The starting design was an antibody Fv, modelled against a GNAT-family acetyltransferase from Sphingomonadaceae.

Target: MEIRLAQPNEYKTIAAIWYESASLMDGGAPALDDPRTLLDRISIENGWCLNVAVVDGHIVGLLATIPEQGILDQLFVAPDAQRQGIGAALLDEAKRQLATGFTLRTPVTNAAGHRFYERHGLRVVEDTAHPITGAAVRCFGWKQ

Starting Fv: VH: EVQLVESGGGLVQPGGSLRLSCAASGFTVDDYYMHWVRQAPGKGLEWVGWIDPNDGRTDYADSVKGRFTISADTSKNTAYLQMNSLRAEDTAVYYCARSYSEFDYWGQGTLVTVSS VL: DIQMTQSPSSLSASVGDRVTITCRASQDIFFFLAWYQQKPGKAPKLLIYSDDTLYSGVPSRFSGSGSGTDFTLTISSLQPEDFATYYCQQSLNGRYTFGQGTKVEIK

A model of the two together, with the target as the first chain:
Amino acid sequence: MEIRLAQPNEYKTIAAIWYESASLMDGGAPALDDPRTLLDRISIENGWCLNVAVVDGHIVGLLATIPEQGILDQLFVAPDAQRQGIGAALLDEAKRQLATGFTLRTPVTNAAGHRFYERHGLRVVEDTAHPITGAAVRCFGWKQ
Amino acid sequence: EVQLVESGGGLVQPGGSLRLSCAASGFTVDDYYMHWVRQAPGKGLEWVGWIDPNDGRTDYADSVKGRFTISADTSKNTAYLQMNSLRAEDTAVYYCARSYSEFDYWGQGTLVTVSS
Amino acid sequence: DIQMTQSPSSLSASVGDRVTITCRASQDIFFFLAWYQQKPGKAPKLLIYSDDTLYSGVPSRFSGSGSGTDFTLTISSLQPEDFATYYCQQSLNGRYTFGQGTKVEIK
């Protein structure tokens, strides 16, 4: 498994993983958005550091961080690749990039995500509304 | 090297049953959806179904739902297609394939003939 | 399920010709579209995924484009090894549908 920066010719594949994984999340994603809008978000300069996980020449996961703000913005693993420790590897890369600490948001209904983050040393900070979608989210924090 | 090898094809009477195997090497089936795709003689490709070997979730084409069952044995790195209540229209070459959303590797296929 | 309609069903062409095959989906499938090549007695091979992305090792004479419902595979200069049957395939929402196929034959 390799974790590396995404290349522009990979953005459609990344948007596909994002769309499919978010659509399958417990409680559903807040938006059943057109994956072409996710592609546009990937293409916009928004302070993201965008990494991919690669297994057997296939992109199987994505990690978007905002280092200037100490935020893990997106972490998704392809639905058919969930058991390879890919999520843990992407989370370790986030800890490497954001060594002073970071926060993330996930839907309050995402029970599997909550267990995953707690198992890997993150703690609940608060429950609130997502600043863009308005959905109920759980905020997790990590400190070294 | 990635390889998929189908076996278990043959001649069977209508209403009969047959079990196909897809032995994988060069990768772990746990890491992929495993698919069955069939092709009737002189016809196009038809998706049959998939399994996620990690949790046993499956989905099937409407034409086979209720008659066909896909399973996996991760300890043998093998997927299976159990075909019951076979009909003449099930006559085809059956391929297994792996996917992350597209079918990058396919087996050679095994022929199933359903005939009186 | 989403229906995929290919055209033409067959065509005859000469080496060096530009060949265009079209595929139409019964609903918007965004860019969840792949193209496969199949030769007689062989399993299909992946050419293009995500409507326009070339699979590793596929010659650059193959290209794809799409508009969510209308998709095109182009072979810019047909080679002897390109005589085959071509299939489009959609993969939206974990359900899979192939087009009927387009047979490309030598003229």

All structures and outcomes here were computed, and none was tested at the bench. Numbering runs sequentially along each chain rather than by an antibody scheme. Binder residues carry HC or LC, for heavy or light chain, and untagged residues belong to the target.

The light chain lay across two helices. LC Phe30, LC Phe31 and LC Phe32 covered the surface around Ala16 and Pro35, while LC Asp28 paired with Arg36, and LC Asp51 and LC Asp52 with Lys12. The heavy chain set HC Tyr100 against the strand residues His58 and Val60, and also reached the loop from Asp80 to Gln84. Each mutant was built on the baseline, meaning the best design up to that point.

The first mutant had glutamine in place of HC Arg98, which grazed Asp56 and His58, and tryptophan in place of LC Asp28, the partner of Arg36. In predicted binding it was far inferior to the baseline. It could not be placed on the target with confidence. The lost salt bridge may have mattered, but an arginine at the base of CDR-H3 often supports that loop, so either swap could have been responsible.

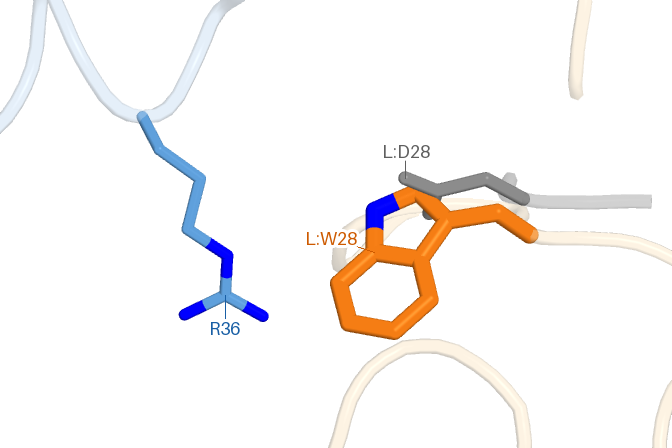
Tryptophan in place of LC Asp28 near Arg36, with the old side chain gray, the new one orange and the target blue. Dashes in these pictures mark polar contacts in a single prediction; the text follows the consensus of the predictions, so the two can differ.

Next came glutamine for HC Asn54, which rested on Arg83, serine for LC Phe30, which covered Asp34, Pro35 and Arg36, and glutamate for LC Asp51, paired with Lys12. Per the model, these swaps probably impaired recognition. The glutamate kept the salt bridge, but the glutamine let go of Arg83 and the serine reached only Pro35. Reduced coverage seemed the likeliest cost.

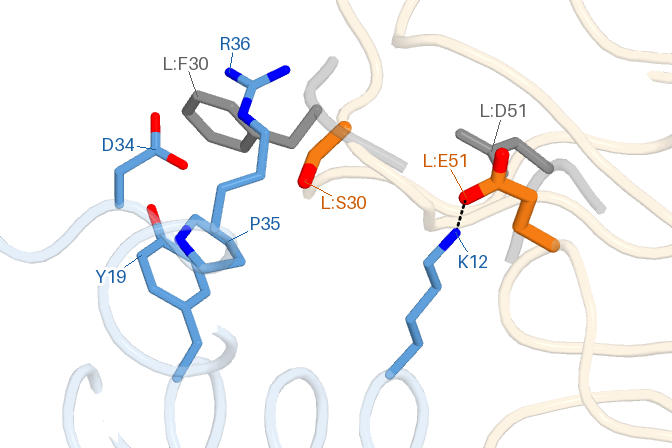
Serine for LC Phe30 and glutamate for LC Asp51, with Lys12 and Asp34 to Arg36.

Tryptophan then replaced HC Tyr33, which lay on Asp80, and tyrosine replaced HC Asn54 beside Arg83. Together they yielded a binder predicted to be about equivalent to the baseline, and were not kept. The tryptophan extended to Pro79 and the tyrosine still met Arg83, so this loop apparently had room for larger rings without rewarding them.

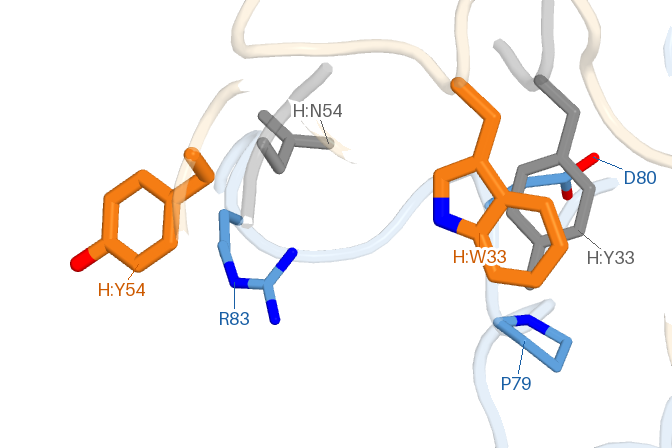
Tryptophan for HC Tyr33 and tyrosine for HC Asn54, with Pro79, Asp80 and Arg83.

Another mutant put glycine in place of both LC Phe31, which lay against Lys12, Ala16, Pro35 and Arg36, and LC Ser50, which touched Lys12. It also had serine for LC Asn93, at the fringe of Tyr19. Predicted binding moved sharply downward, and no reliable arrangement emerged. Removing a ring that spanned both helices was the obvious suspect, although the glycines may also have loosened their loops.

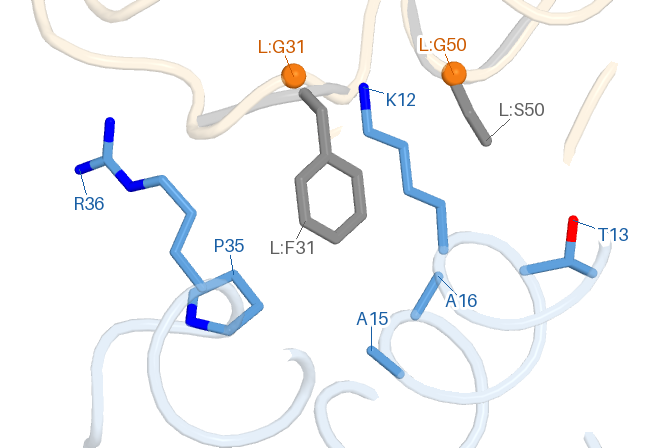
Glycine for LC Phe31 and LC Ser50, overlaid on the baseline pose near Lys12, Ala16 and Pro35.

A single swap followed, phenylalanine in place of HC Glu102, which just brushed His58. Set against the baseline, its modelled binding was inferior. The ring did settle on His58, so the contacts did not explain the loss. Perhaps CDR-H3 was better served by a polar residue there.

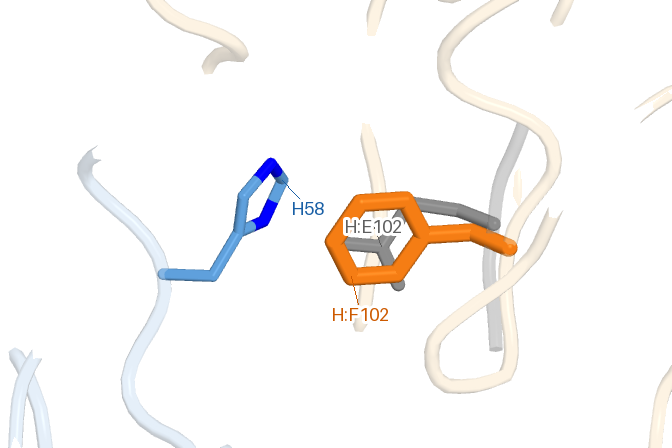
Phenylalanine for HC Glu102, beside His58.

In CDR-L1, tyrosine replaced LC Phe30, over Asp34 to Arg36, and asparagine replaced LC Phe32, which contacted Ala16, Tyr19, Glu20 and Pro35. This presumably made the binder far inferior to the baseline. The model offered no trustworthy complex. Tyrosine preserves the ring, so I suspected the asparagine, a small polar group facing a largely nonpolar patch.

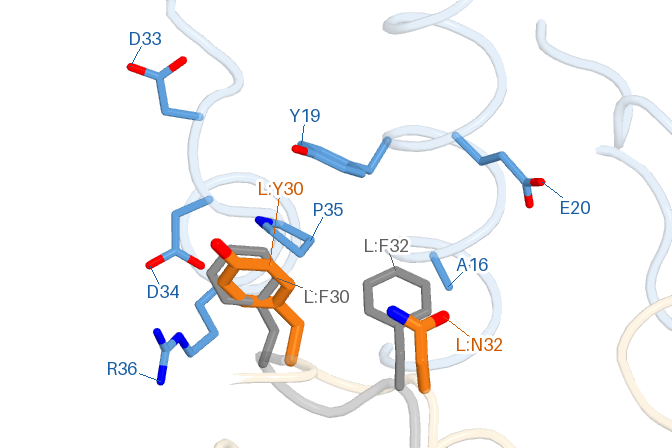
Tyrosine for LC Phe30 and asparagine for LC Phe32, with Ala16, Tyr19, Glu20 and Pro35.

Phenylalanine was then tried alone in place of LC Leu92, which hardly reached Tyr19. According to the model it probably enhanced recognition, and it entered the baseline. The ring itself made no persistent target contact here, but HC Tyr100 gained a hydrogen bond to Gln84, and LC Tyr49 met His58 and bonded to the Ile59 backbone. The benefit may have been indirect, through the seating of the Fv.

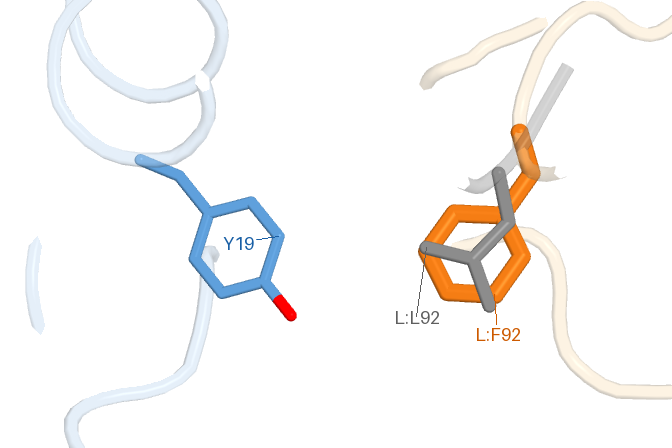
Phenylalanine for LC Leu92, near Tyr19.

The next mutant had tyrosine for HC Ser99, at the edge of Asp80, isoleucine for the framework residue LC Tyr49, which engaged Thr13, His58 and Ile59, and tyrosine for LC Asp52, paired with Lys12. These swaps yielded a much looser binder in the prediction, with no dependable placement. Isoleucine could not supply the hydrogen bond, nor tyrosine the salt bridge, and a ring may have crowded CDR-H3. The causes could not be separated.

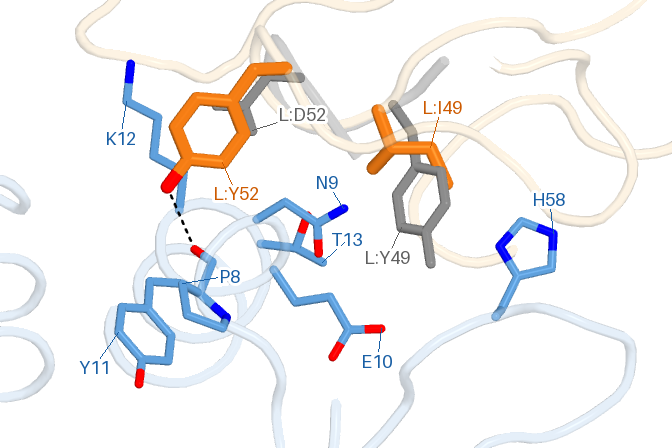
Tyrosine for LC Asp52 and isoleucine for LC Tyr49, with Lys12, Thr13 and His58.

Phenylalanine then replaced HC Tyr32, which skimmed Asp56, Asp80 and Gln84. With it came glutamate for LC Tyr55, which bonded to the Asp56 backbone and lay on Gly57 and His58, and arginine for LC Gly94, which had no lasting contact. Computed binding moved upward, and all three were carried forward. The phenylalanine rested on Gln84, the glutamate hydrogen-bonded to His58, and the arginine formed salt bridges with Glu20 and Asp80. A positive charge between those carboxylates was an attractive explanation, though it was not tested alone.

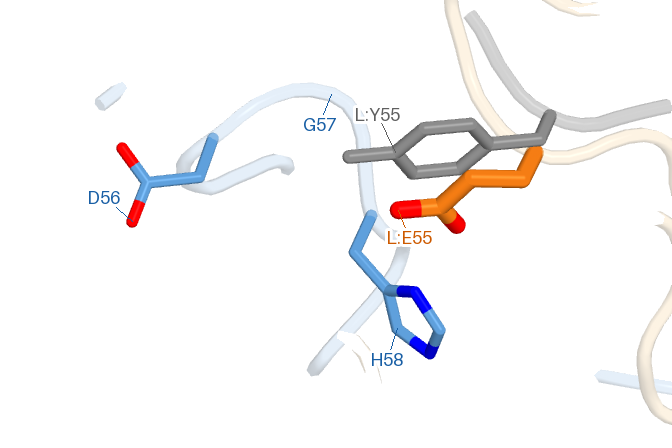
Glutamate for LC Tyr55, with Asp56, Gly57 and His58.

Isoleucine in place of HC Phe103, which made no regular target contact, was combined with tyrosine in place of LC Phe30, over Asp34 to Arg36. Against the baseline, predicted binding was superior, and both were kept. The tyrosine held the same contacts, the isoleucine added none, and some hydrogen bonds elsewhere lapsed, leaving the gain unexplained. The result did strengthen the case against asparagine at LC 32, since this same tyrosine had accompanied it.

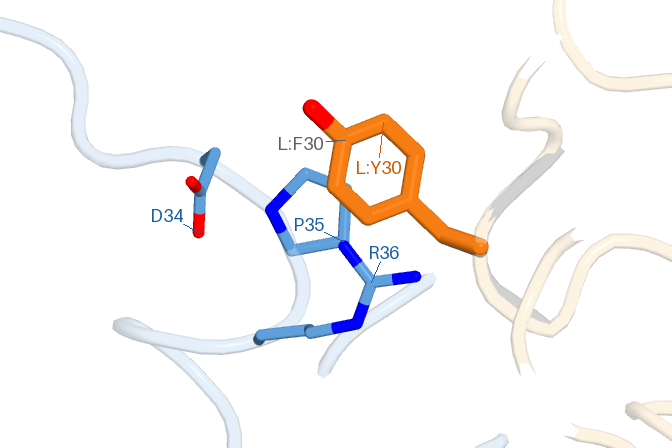
Tyrosine for LC Phe30, with Asp34, Pro35 and Arg36.

Leucine was then restored in place of LC Phe92, which by now lay against Tyr19. For target binding, this presumably left the mutant inferior to the baseline. The leucine only grazed Tyr19. Both directions of this swap thus favored phenylalanine, perhaps for its reach toward Tyr19 as well as its effect on the surrounding loops.

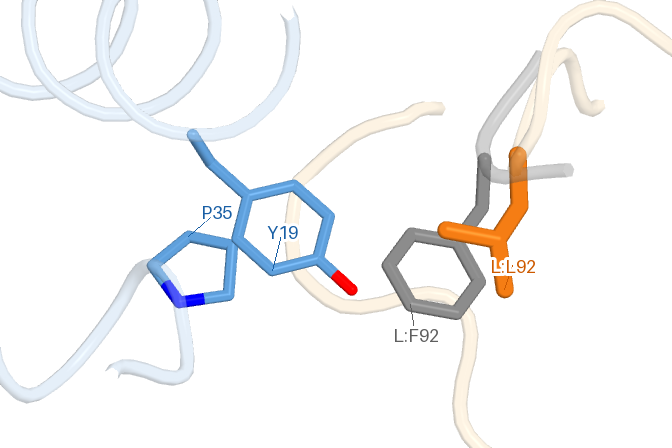
Leucine for LC Phe92, with Tyr19 and Pro35.

A further CDR-L1 mutant had glycine for LC Asp28, the partner of Arg36, arginine for LC Tyr30, over Asp34 to Arg36, and lysine for LC Phe32, on Ala16, Tyr19, Glu20 and Pro35. Per the model, recognition was probably severely impaired, and the pose was uncertain. Although Asp34 and Glu20 offered negative charges, the mutant gave up two rings and brought positive charge close to Arg36. This surface seemed to need aromatic cover more than new ion pairs.

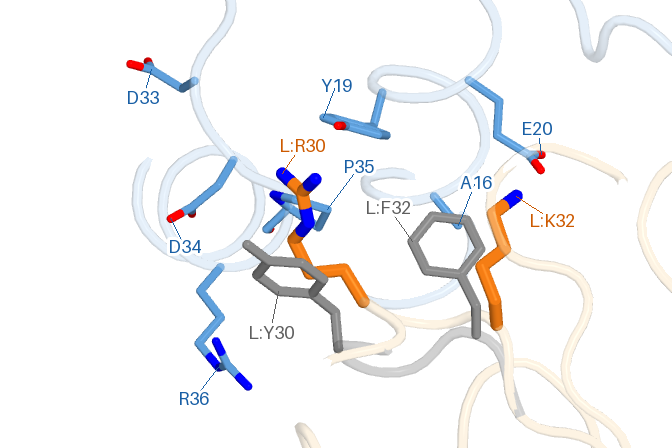
Lysine for LC Phe32 and arginine for LC Tyr30, overlaid on the baseline pose near Glu20, Asp34, Pro35 and Arg36.

Next, threonine replaced HC Asp104, which touched His58, glutamate replaced LC Asp52, paired with Lys12, and asparagine replaced LC Glu55, hydrogen-bonded to His58. The resulting binder was predicted to be roughly equivalent, so the baseline stood. Each new residue kept its predecessor's partner. Lys12 apparently accepted either acid, and His58 could take its hydrogen bond from a neutral group.

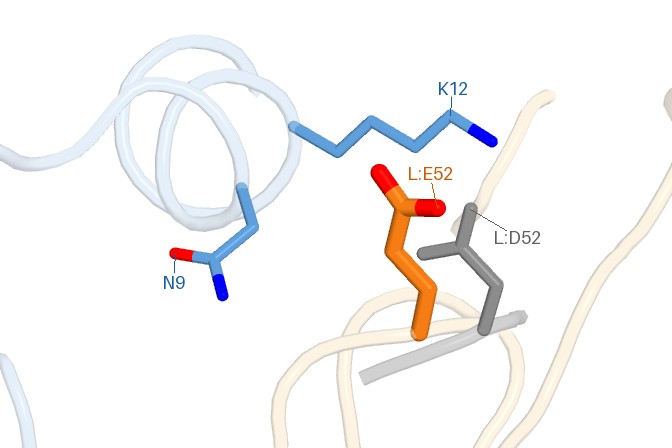
Glutamate for LC Asp52, with Asn9 and Lys12.

Tyrosine was then put in place of both HC Asp104, on His58, and LC Phe31, which now contacted Lys12, Ala15, Ala16, Pro35 and Leu39. Alongside came alanine for LC Thr53, which brushed Asn9 and Thr13. Predicted binding moved in neither direction, and none was kept. HC Tyr104 stayed on His58, and LC Tyr31 retained the old packing while bonding to the Pro35 backbone, though LC Phe32 slipped off Tyr19. The ring at LC 31 probably mattered more than its hydroxyl.

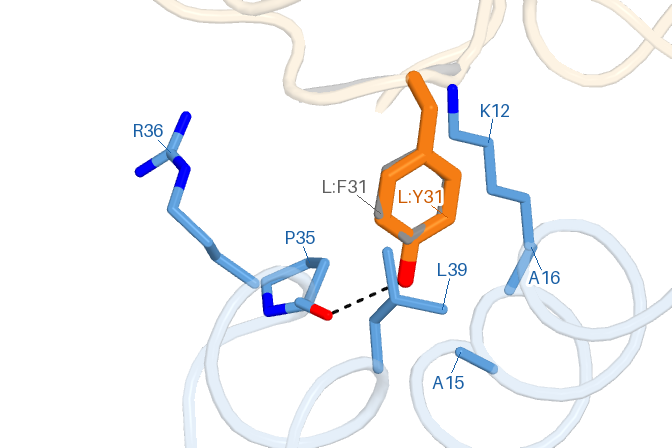
Tyrosine for LC Phe31, with Lys12, Ala15, Ala16, Pro35 and Leu39.

A heavy-chain mutant had serine for HC Asp30, at the margin of Gln82 and Arg83, arginine for HC Ser101, only lightly touching Glu20 and Asp80, and threonine for HC Asp104, on His58. Compared with the baseline, its modelled binding was superior, and it became the new baseline. The arginine lay along Ile17, formed a salt bridge with Glu20 and bonded through its backbone to Asp80. The serine and threonine made little or no contact. That pointed to the arginine, although shedding two acids near an acidic patch may also have helped.

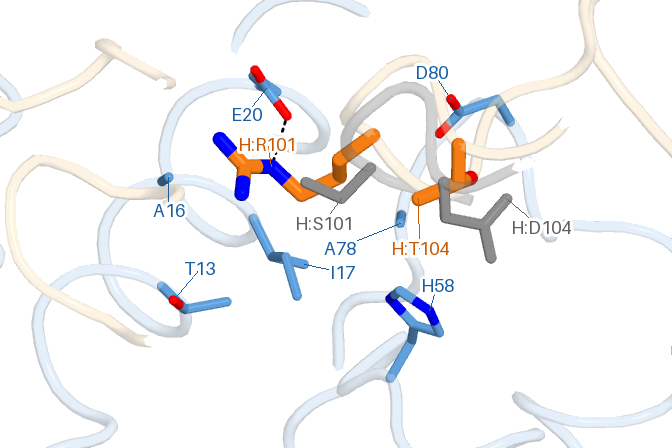
Arginine for HC Ser101 and threonine for HC Asp104, with Ile17, Glu20, His58 and Asp80.

Tryptophan then replaced HC Phe32, which was just within reach of Asp80 and Gln84, and arginine replaced HC Tyr33, on Pro79 and Asp80. In predicted binding the mutant was on par with the baseline, and it was set aside. The tryptophan reached Val55, Val60, Ala81 and Gln84, and the arginine paired with Glu20 and Asp80. However, HC Arg101 lost its bridge to Glu20, LC Arg94 its bridge to Asp80, and HC Tyr100 its contact with Val55. The newcomers seemed largely to take over existing partners.

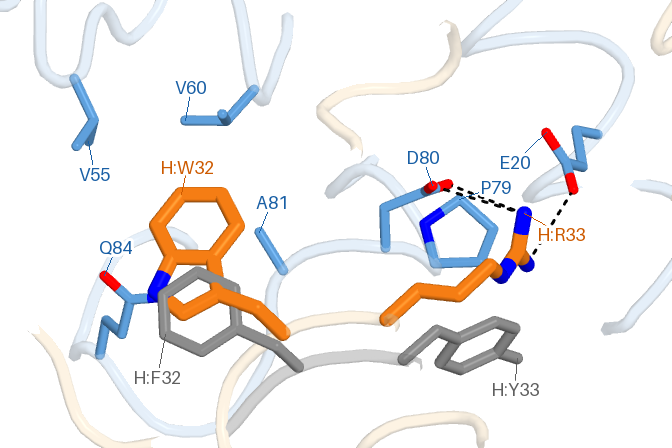
Tryptophan for HC Phe32 and arginine for HC Tyr33, with Glu20, Val55, Val60, Asp80 and Gln84.

Serine in place of HC Thr104, which grazed His58, was paired with leucine in place of LC Phe92, on Tyr19. Per the model, recognition probably suffered greatly. The serine still skimmed His58, but the leucine held no contact, LC Phe32 shifted from Pro35 to Tyr19, and HC Tyr33 left Pro79. This fitted the earlier preference for phenylalanine, though the larger loss could have reflected the serine or the changed background.

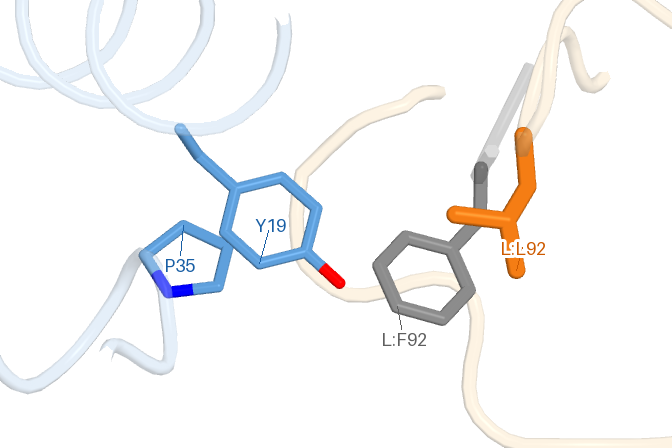
Leucine for LC Phe92, with Tyr19 and Pro35.

The best design overall was therefore the one that introduced HC Arg101. It also carried HC Ser30, HC Phe32, HC Ile103, HC Thr104, LC Tyr30, LC Glu55, LC Phe92 and LC Arg94. Its interface was confidently modelled, and its predicted binding was far better than that of the start.

Final Fv: VH: EVQLVESGGGLVQPGGSLRLSCAASGFTVSDFYMHWVRQAPGKGLEWVGWIDPNDGRTDYADSVKGRFTISADTSKNTAYLQMNSLRAEDTAVYYCARSYREITYWGQGTLVTVSS VL: DIQMTQSPSSLSASVGDRVTITCRASQDIYFFLAWYQQKPGKAPKLLIYSDDTLESGVPSRFSGSGSGTDFTLTISSLQPEDFATYYCQQSFNRRYTFGQGTKVEIK

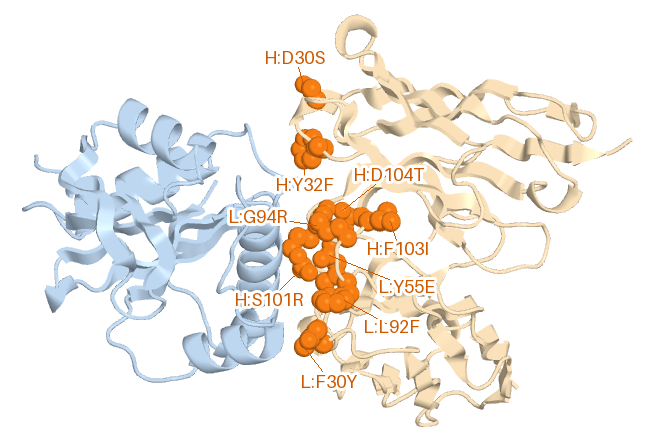
The final complex, with the target pale blue, the binder pale orange and the side chains changed from the start as orange spheres.

For this target, the predictions favored aromatic rings at LC 30, 31 and 32, covering the helical surface around Ala16 and Pro35, and phenylalanine at LC 92 near Tyr19. The favored designs kept acids at LC 28 for Arg36 and at LC 51 and 52 for Lys12, and gained arginines at LC 94 and HC 101 for the acidic patch of Glu20 and Asp80. HC Tyr100 lay on the strands throughout the improvements, with LC Tyr49 nearby and a hydrogen-bonding side chain at LC 55 for His58.

The predictions argued against leucine at LC 92 and phenylalanine at HC 102. They also disfavored every mutant that removed a CDR-L1 ring or one of those light-chain negative charges, though such swaps always came with others. Extra bulk along the Asp80 loop, or a further arginine competing for the same carboxylates, brought no predicted gain.